# Shaping a minibinder around a kinase's phenylalanine

A phenylalanine sits midway along a helix of UDP-N-acetylglucosamine kinase from Bacillota, with a tyrosine next door and charged residues to either side. That patch is the target of our 70-residue minibinder. Every structure and binding effect here is computed, and none has been measured.

Target sequence: MCEKKNLILLISGVPGAGKTTISYELLKKMDYFRIVQETDILREIIRGYNDYLSQSMPNIYGNFEEPASHSELLSYDRSKQQCIIMKNSIDEIIKRQNRKCIPTIICGVHIIPEILYDTISGENIKYINLYFDCEKDLYSHLKIRDKNKYGEKNIPFLFKMNSELRDKFFYMQSKSPETFISINVGKLTINETVNTILEFVQNKTNFDIHKT

Starting binder: NEFKEDLRFGLALILAVRKGQLSESSAKSMAKKYLDDDMIEYIEKLKNKYDDEELKKFLKELDDEDDDDD

Predicted starting complex, target first:
């Protein structure tokens, strides 16, 4: 059993915000975090039980089945419903990582503090949102990552989701600036974003975060 | 305490705009979502009256009153 506190970093943002890239850059640069866990993988694990869920728990199945439209797929409300269902699994992962003293980054569209913060909180837990302030910046990031534009028709829906998550995250940050930070990745390079996170973690963590 | 929380949010929006982190239109949209008209008017008066260092000092004083007594 680990008696020492270890940092859990929760990174949110819409597709195109760079959550995974930033997470792995943090893993490389800090020499502290040992693993990145993506919530998209947890979602696919749940979908692996679709035959059982369709019969036994149809409400859960309906939240993870393939949706009929982009607005249903790429909405803040749908991500919140999936987050509600995934919340206990995320909490159990964090409890395990704390018991094993494994500093961990968890990133994904399902990192929604509105749903998670009431039970997934503490001195060792930091929430980071990667956001865009305008639609153009989101489009530019997706265009670089996807040569066949990730749903050219999807950009307005992704930006709406981005803005809803951003707005709530800013509100929570204003109340708890030691726990939450919002970062405009449309205005920063990857390296600048990573450095901003490093400064936040170093300044707002009241225990030793150096590798031992 | 709700007044202090709303004031913190309003001041954070002002500072985010001045740092170039948010557009003024995004900040106005957020303010309308979470603040009533009286608070928005008050925040606009503070924005017009005080510079960044004064607003940061005001924000720090709000935090000290609530959270630093422990």
């Amino acid at each position: 059993m680990c008696e020492k506190k270890n940092l859990i970093l929760l990174i949110s943002g819409v597709p195109g915000a760079g959550k995974t890239t930033i997470s792995y850059e943090l893993l490389k640069k800090m020499d502290y975090f040992r693993i990145v866990q993506e919530t998209d993988i947890l979602r696919e694990i749940i979908r692996g039980y679709n035959d059982y869920l369709s019969q036994s728990m149809p409400n859960i199945y309906g939240n993870f089945e393939e949706p009929a439209s982009h607005s249903e797929l790429l909405s803040y409300d749908r991500s919140k419903q999936q987050c509600i269902i995934m919340k206990n699994s995320i909490d159990e992962i964090i409890k395990r990582q704390n018991r094993k003293c494994i500093p961990t980054i968890i990133c994904g569209v399902h990192i929604i503090p509105e749903i998670l913060y009431d039970t997934i909180s503490g001195e060792n837990i930091k929430y980071i949102n990667l956001y865009f302030d305008c639609e153009k910046d989101l489009y530019s990031h997706l265009k670089i990552r996807d040569k066949n534009k990730y749903g050219e028709k999807n950009i307005p829906f992704l930006f709406k989701m981005n803005s809803e998550l951003r707005d709530k995250f800013f509100y929570m940050q204003s109340k708890s600036p030691e726990t939450f930070i919002s970062i405009n990745v449309g205005k920063l390079t990857i390296n600048e974003t990573v450095n901003t996170i490093l400064e936040f973690v170093q300044n707002k963590t009241n225990f030793d975060i150096h590798k031992t | 305490n709700e007044f202090k929380e709303d004031l913190r949010f309003g001041l954070a929006l002002i500072l985010a705009v001045r740092k170039g982190q948010l557009s003024e239109s995004s900040a106005k949209s957020m303010a309308k979502k979470y603040l009533d008209d009286d608070m928005i008017e008050y925040i606009e008066k503070l924005k017009n009256k005080y510079d960044d260092e004064e607003l940061k000092k005001f924000l720090k004083e709000l935090d000290d009153e609530d959270d630093d007594d422990d």

The binder begins with its first two helices and their connecting loop gathered around the target's Phe170. Residues numbered above 100 belong to the target, and the rest to the binder. Each round alters the baseline, meaning the best design so far.

## 1. F9L and L22Y

Do F9L and L22Y improve or worsen binding?

Result: They worsen predicted binding sharply. In the baseline, Phe9 on the binder's first helix lies against the target's Phe170, Tyr171 and Ser174, while Leu22 in the loop meets Tyr131 and Phe170. The variant has no reliable placement on the target. Leucine gives up an aromatic face and tyrosine adds bulk, so either could spoil the fit. The starting design remains the baseline.

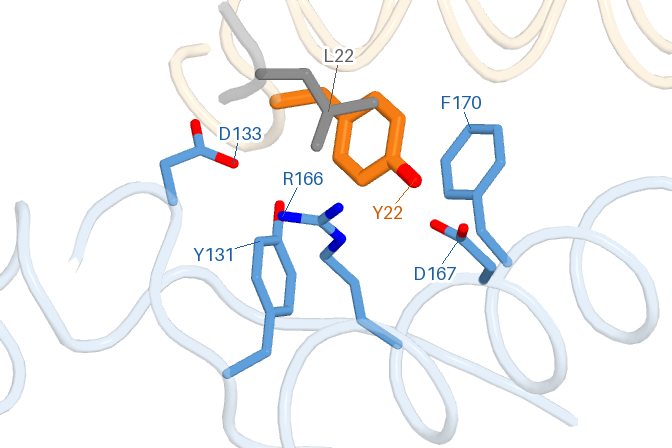
L22Y near the target's Tyr131, Arg166 and Phe170, with the old side chain gray, the new one orange and target residues blue. Throughout, dashed lines are the polar contacts of just the one model drawn; only those that persist from model to model count as bonds in the text.

## 2. L22A and Y34V

What would you expect from L22A with Y34V?

Result: Expect much weaker binding. Alanine removes most of the side chain that reaches Tyr131 and Phe170, and valine replaces the second-helix ring that rests on Tyr171. Lost nonpolar surface is a plausible cause, though the complex is too uncertain to inspect. Neither substitution stays.

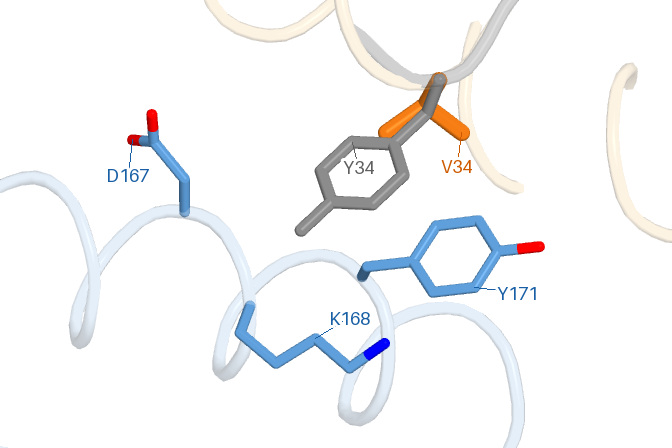
Y34V, overlaid on the baseline's pose, near the target's Asp167 and Tyr171.

## 3. F9W and Q21S

In which direction do F9W and Q21S push binding?

Result: Steeply downward, in the prediction. Loop residue Gln21 hydrogen-bonds to Tyr131 and Asn184 through its backbone, which serine could in principle also do. Tryptophan may fit poorly beside Phe170 and Tyr171, but no dependable complex emerges to tell us. The baseline holds.

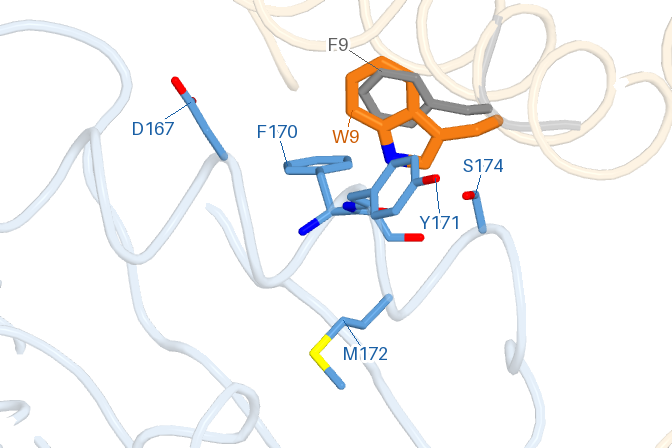
F9W, overlaid on the baseline's pose, near the target's Phe170, Tyr171 and Ser174.

## 4. E5A and L22I

Do E5A and L22I help or hurt?

Result: They hurt predicted binding badly. Alanine cannot make the salt bridge from the first helix's Glu5 to Lys175. Isoleucine matches leucine in size but branches nearer the backbone, perhaps awkwardly for the space by Tyr131 and Phe170. The binder's position becomes uncertain, and both are dropped.

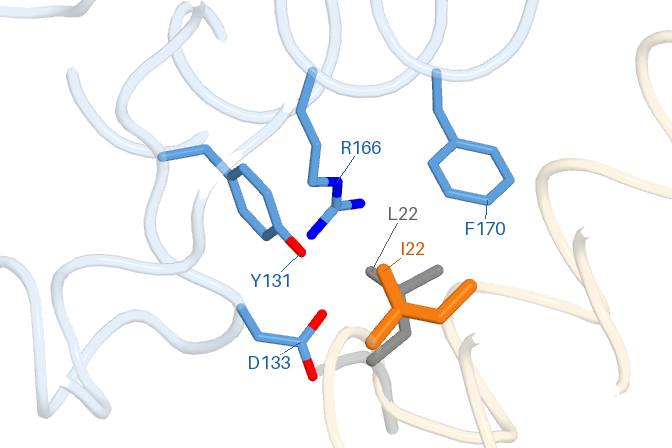
L22I near the target's Tyr131, Arg166 and Phe170.

## 5. F9L and L22H

What should we expect from F9L with L22H?

Result: Far weaker binding is predicted. Position 9 loses its ring, and a polar histidine replaces the leucine between Tyr131 and Phe170. Both could weaken the nonpolar cover over Phe170, although there is no trustworthy arrangement to check. We keep the baseline.

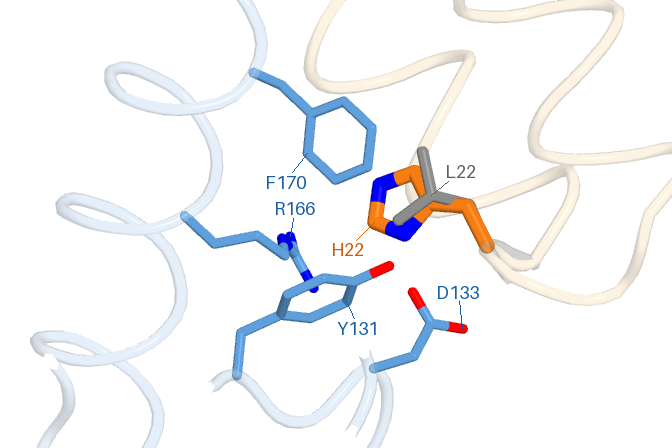
L22H, overlaid on the baseline's pose, near the target's Tyr131 and Phe170.

## 6. L22I and M30R

Which way do L22I and M30R move binding?

Result: A long way down, as modelled. Met30, on the second helix, stretches across Arg166, Asp167 and Phe170. Arginine might pair with Asp167, but it also brings positive charge toward Arg166. With Leu22 changed too and no convincing complex, the blame cannot be divided. Both are discarded.

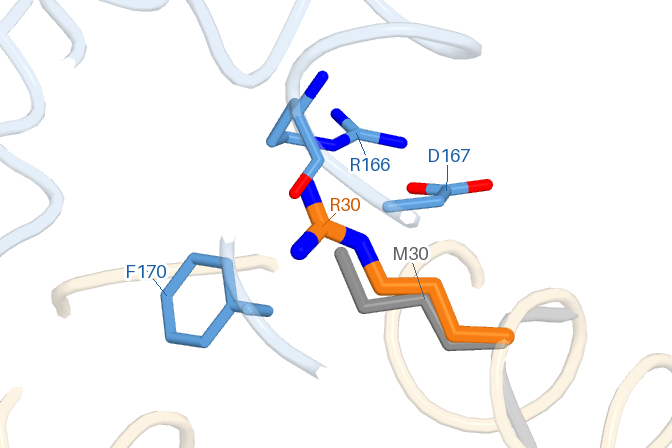
M30R, overlaid on the baseline's pose, near the target's Arg166, Asp167 and Phe170.

## 7. R8E and F9Y

Is binding better or worse with R8E and F9Y?

Result: Much worse, by prediction. Arg8 only grazes Ser174, and glutamate reverses its charge. Tyrosine adds a hydroxyl to Phe9's ring, which may be hard to accommodate by Phe170 and Tyr171. The variant finds no clear seat on the target, so the baseline stands.

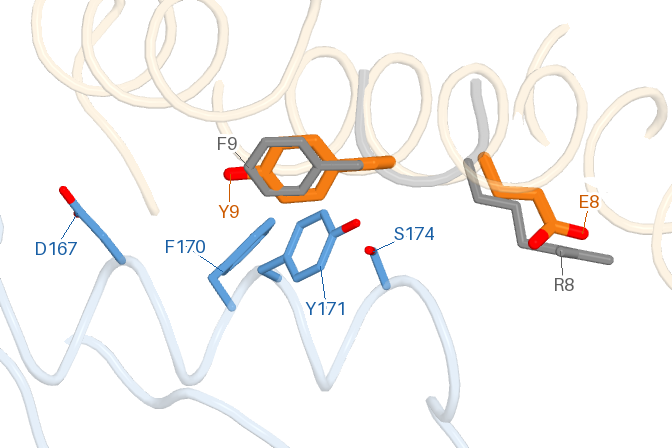
R8E and F9Y near the target's Phe170, Tyr171 and Ser174.

## 8. L22V and S23Y

What would L22V and S23Y do?

Result: Expect a large loss of binding. Ser23 hydrogen-bonds to Asp133 through both backbone and side chain, and tyrosine would carry its hydroxyl much farther out. Valine shortens the reach toward Tyr131 and Phe170. Either may unsettle the loop, but the pose is unresolved. Neither is kept.

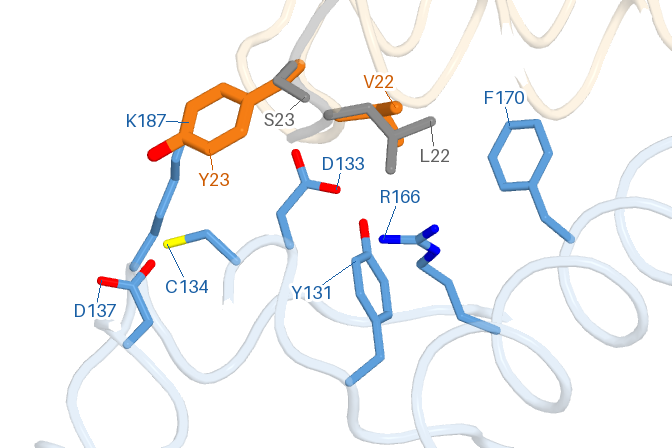
L22V and S23Y near the target's Tyr131, Asp133 and Phe170.

## 9. N1S and A12L

In which direction do N1S and A12L push binding?

Result: Upward, in the prediction. Ala12, on the first helix, only brushes Ser174, whereas leucine settles against Phe170, Gln173 and Ser174. It appears to fill spare room with nonpolar surface. Position 1 makes no lasting contact as either residue, so leucine is the likelier contributor, though it is not tested alone. Both enter the baseline.

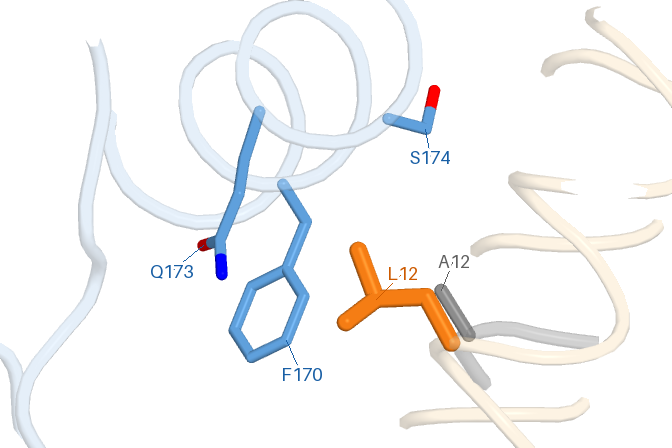
A12L near the target's Phe170, Gln173 and Ser174.

## 10. E5W and L12Q

Do E5W and L12Q improve or worsen binding?

Result: They worsen predicted binding. Trp5 leans on Lys175, as Glu5 does in this baseline, but offers no negative charge. Gln12 keeps Ser174 while losing Phe170 and Gln173, suggesting that a polar amide covers this spot less well than leucine. The round 9 design stays.

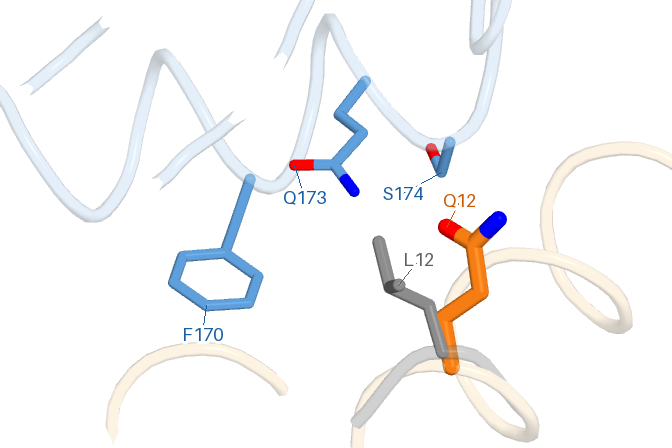
L12Q near the target's Phe170, Gln173 and Ser174.

## 11. E2K and D63R

What would you expect from E2K with D63R?

Result: Expect stronger binding. Asp63, on the fourth helix, has no steady contact, but the longer arginine reaches Pro177. Leu22 also gains contact with Arg166, while position 2 stays off the interface. The added reach may help, as may making a very acidic binder less negative. Both are carried forward.

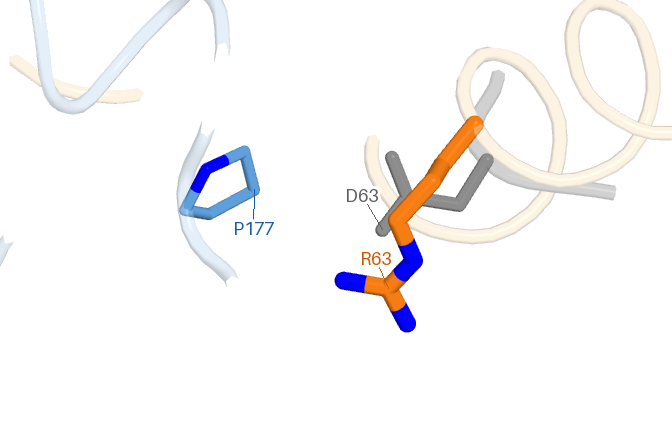
D63R near the target's Pro177.

## 12. K33R and Y34I

Which way do K33R and Y34I push binding?

Result: Predicted binding goes up. On the second helix, Arg33 preserves Lys33's salt bridge to Asp167, despite approaching the like-charged Arg166. Ile34 still meets Tyr171, so that contact needs no ring.

The first helix adjusts too. Glu5 now touches Tyr171 and Asp6 hydrogen-bonds to it, while Arg8 trades a hydrogen bond to Ser174's backbone for close packing, and Phe9 loses Ser174. A smaller residue at 34 may let the binder settle differently around Tyr171, though the substitutions are not separated. Both join the baseline.

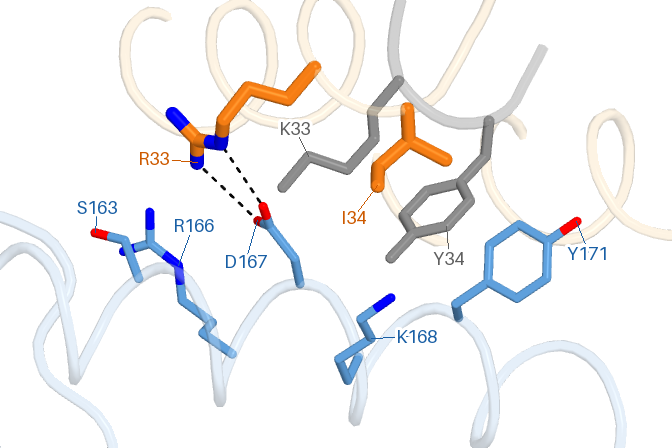
K33R and Y34I near the target's Arg166, Asp167 and Tyr171.

## 13. G20N and S26D

Do G20N and S26D help or hurt?

Result: They hurt predicted binding severely. Ser26, on the second helix, hydrogen-bonds to Asp133's backbone and side chain. Asp26 exchanges these bonds for a salt bridge to Arg166, and Ser23 also loses a hydrogen bond to Asp133. In the loop, Asn20 just skims Asn184, where glycine made no steady contact. Placing one carboxylate near another probably costs more than the bridge returns, and losing glycine may strain the loop. Both are dropped.

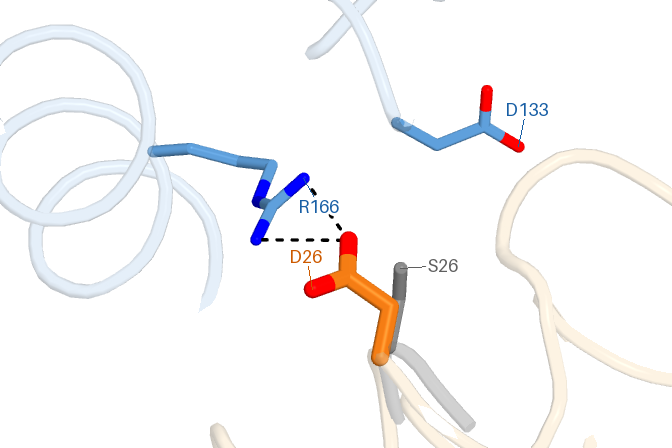
S26D near the target's Asp133 and Arg166.

## 14. D6N and L12Q

What should we expect from D6N with L12Q?

Result: Much weaker binding is predicted. Asn6 retains Asp6's hydrogen bond to Tyr171, and Glu5 gains one, but Gln12 again loses Phe170 and Gln173. The repeat points toward position 12, although the contacts do not explain why this drop is larger than in round 10. The round 12 design stays.

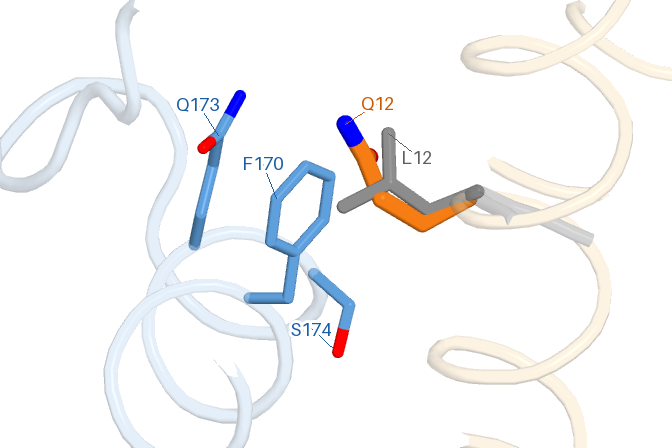
L12Q near the target's Phe170, Gln173 and Ser174.

## 15. E5D and F58I

In which direction do E5D and F58I push binding?

Result: Upward, as modelled. Asp5 keeps Glu5's contact with Tyr171 and salt bridge to Lys175, and now also nestles against that lysine. Ile34 picks up Asp167. The shorter acid may fit more snugly, while position 58 on the fourth helix, off the interface before and after, could act indirectly. Both are kept.

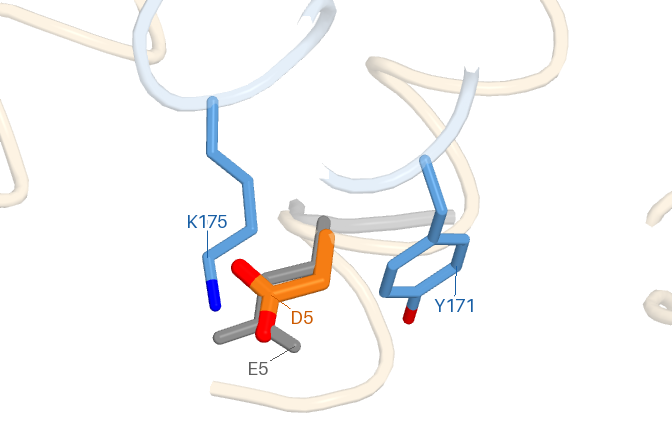
E5D near the target's Tyr171 and Lys175.

## What this target wants

The round 15 design is the best overall, with a confidently modelled interface and predicted binding far better than the start. It carries N1S, E2K, E5D, A12L, K33R, Y34I, F58I and D63R.

Final binder: SKFKDDLRFGLLLILAVRKGQLSESSAKSMAKRILDDDMIEYIEKLKNKYDDEELKKILKELRDEDDDDD

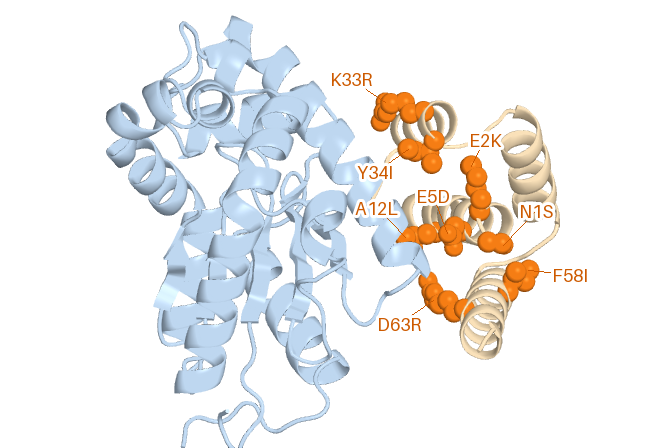
The final complex, with the target pale blue, the binder pale orange and side chains that differ from the start as orange spheres.

The predictions favor nonpolar cover over the target's Phe170, supplied by the binder's Phe9, Leu12, Ala16, Leu22 and Met30, with Ile34 beside Tyr171. Around that core, they favor the small hydroxyls of Ser23 and Ser26 at Asp133, and Gln21's backbone against Tyr131 and Asn184. At the rim, the preferred design has a short acid at 5 for Lys175, a hydrogen-bonding residue at 6 for Tyr171, and arginines at 33 for Asp167 and at 63 for Pro177.

They disfavor replacing Phe9 or Leu22, even with close relatives, as well as glutamine at 12, bulk at 23, an acid at 26 and arginine at 30. Every substitution comes with a partner, so these warnings are inferences, best supported at positions 9, 12 and 22, where the predicted losses recur.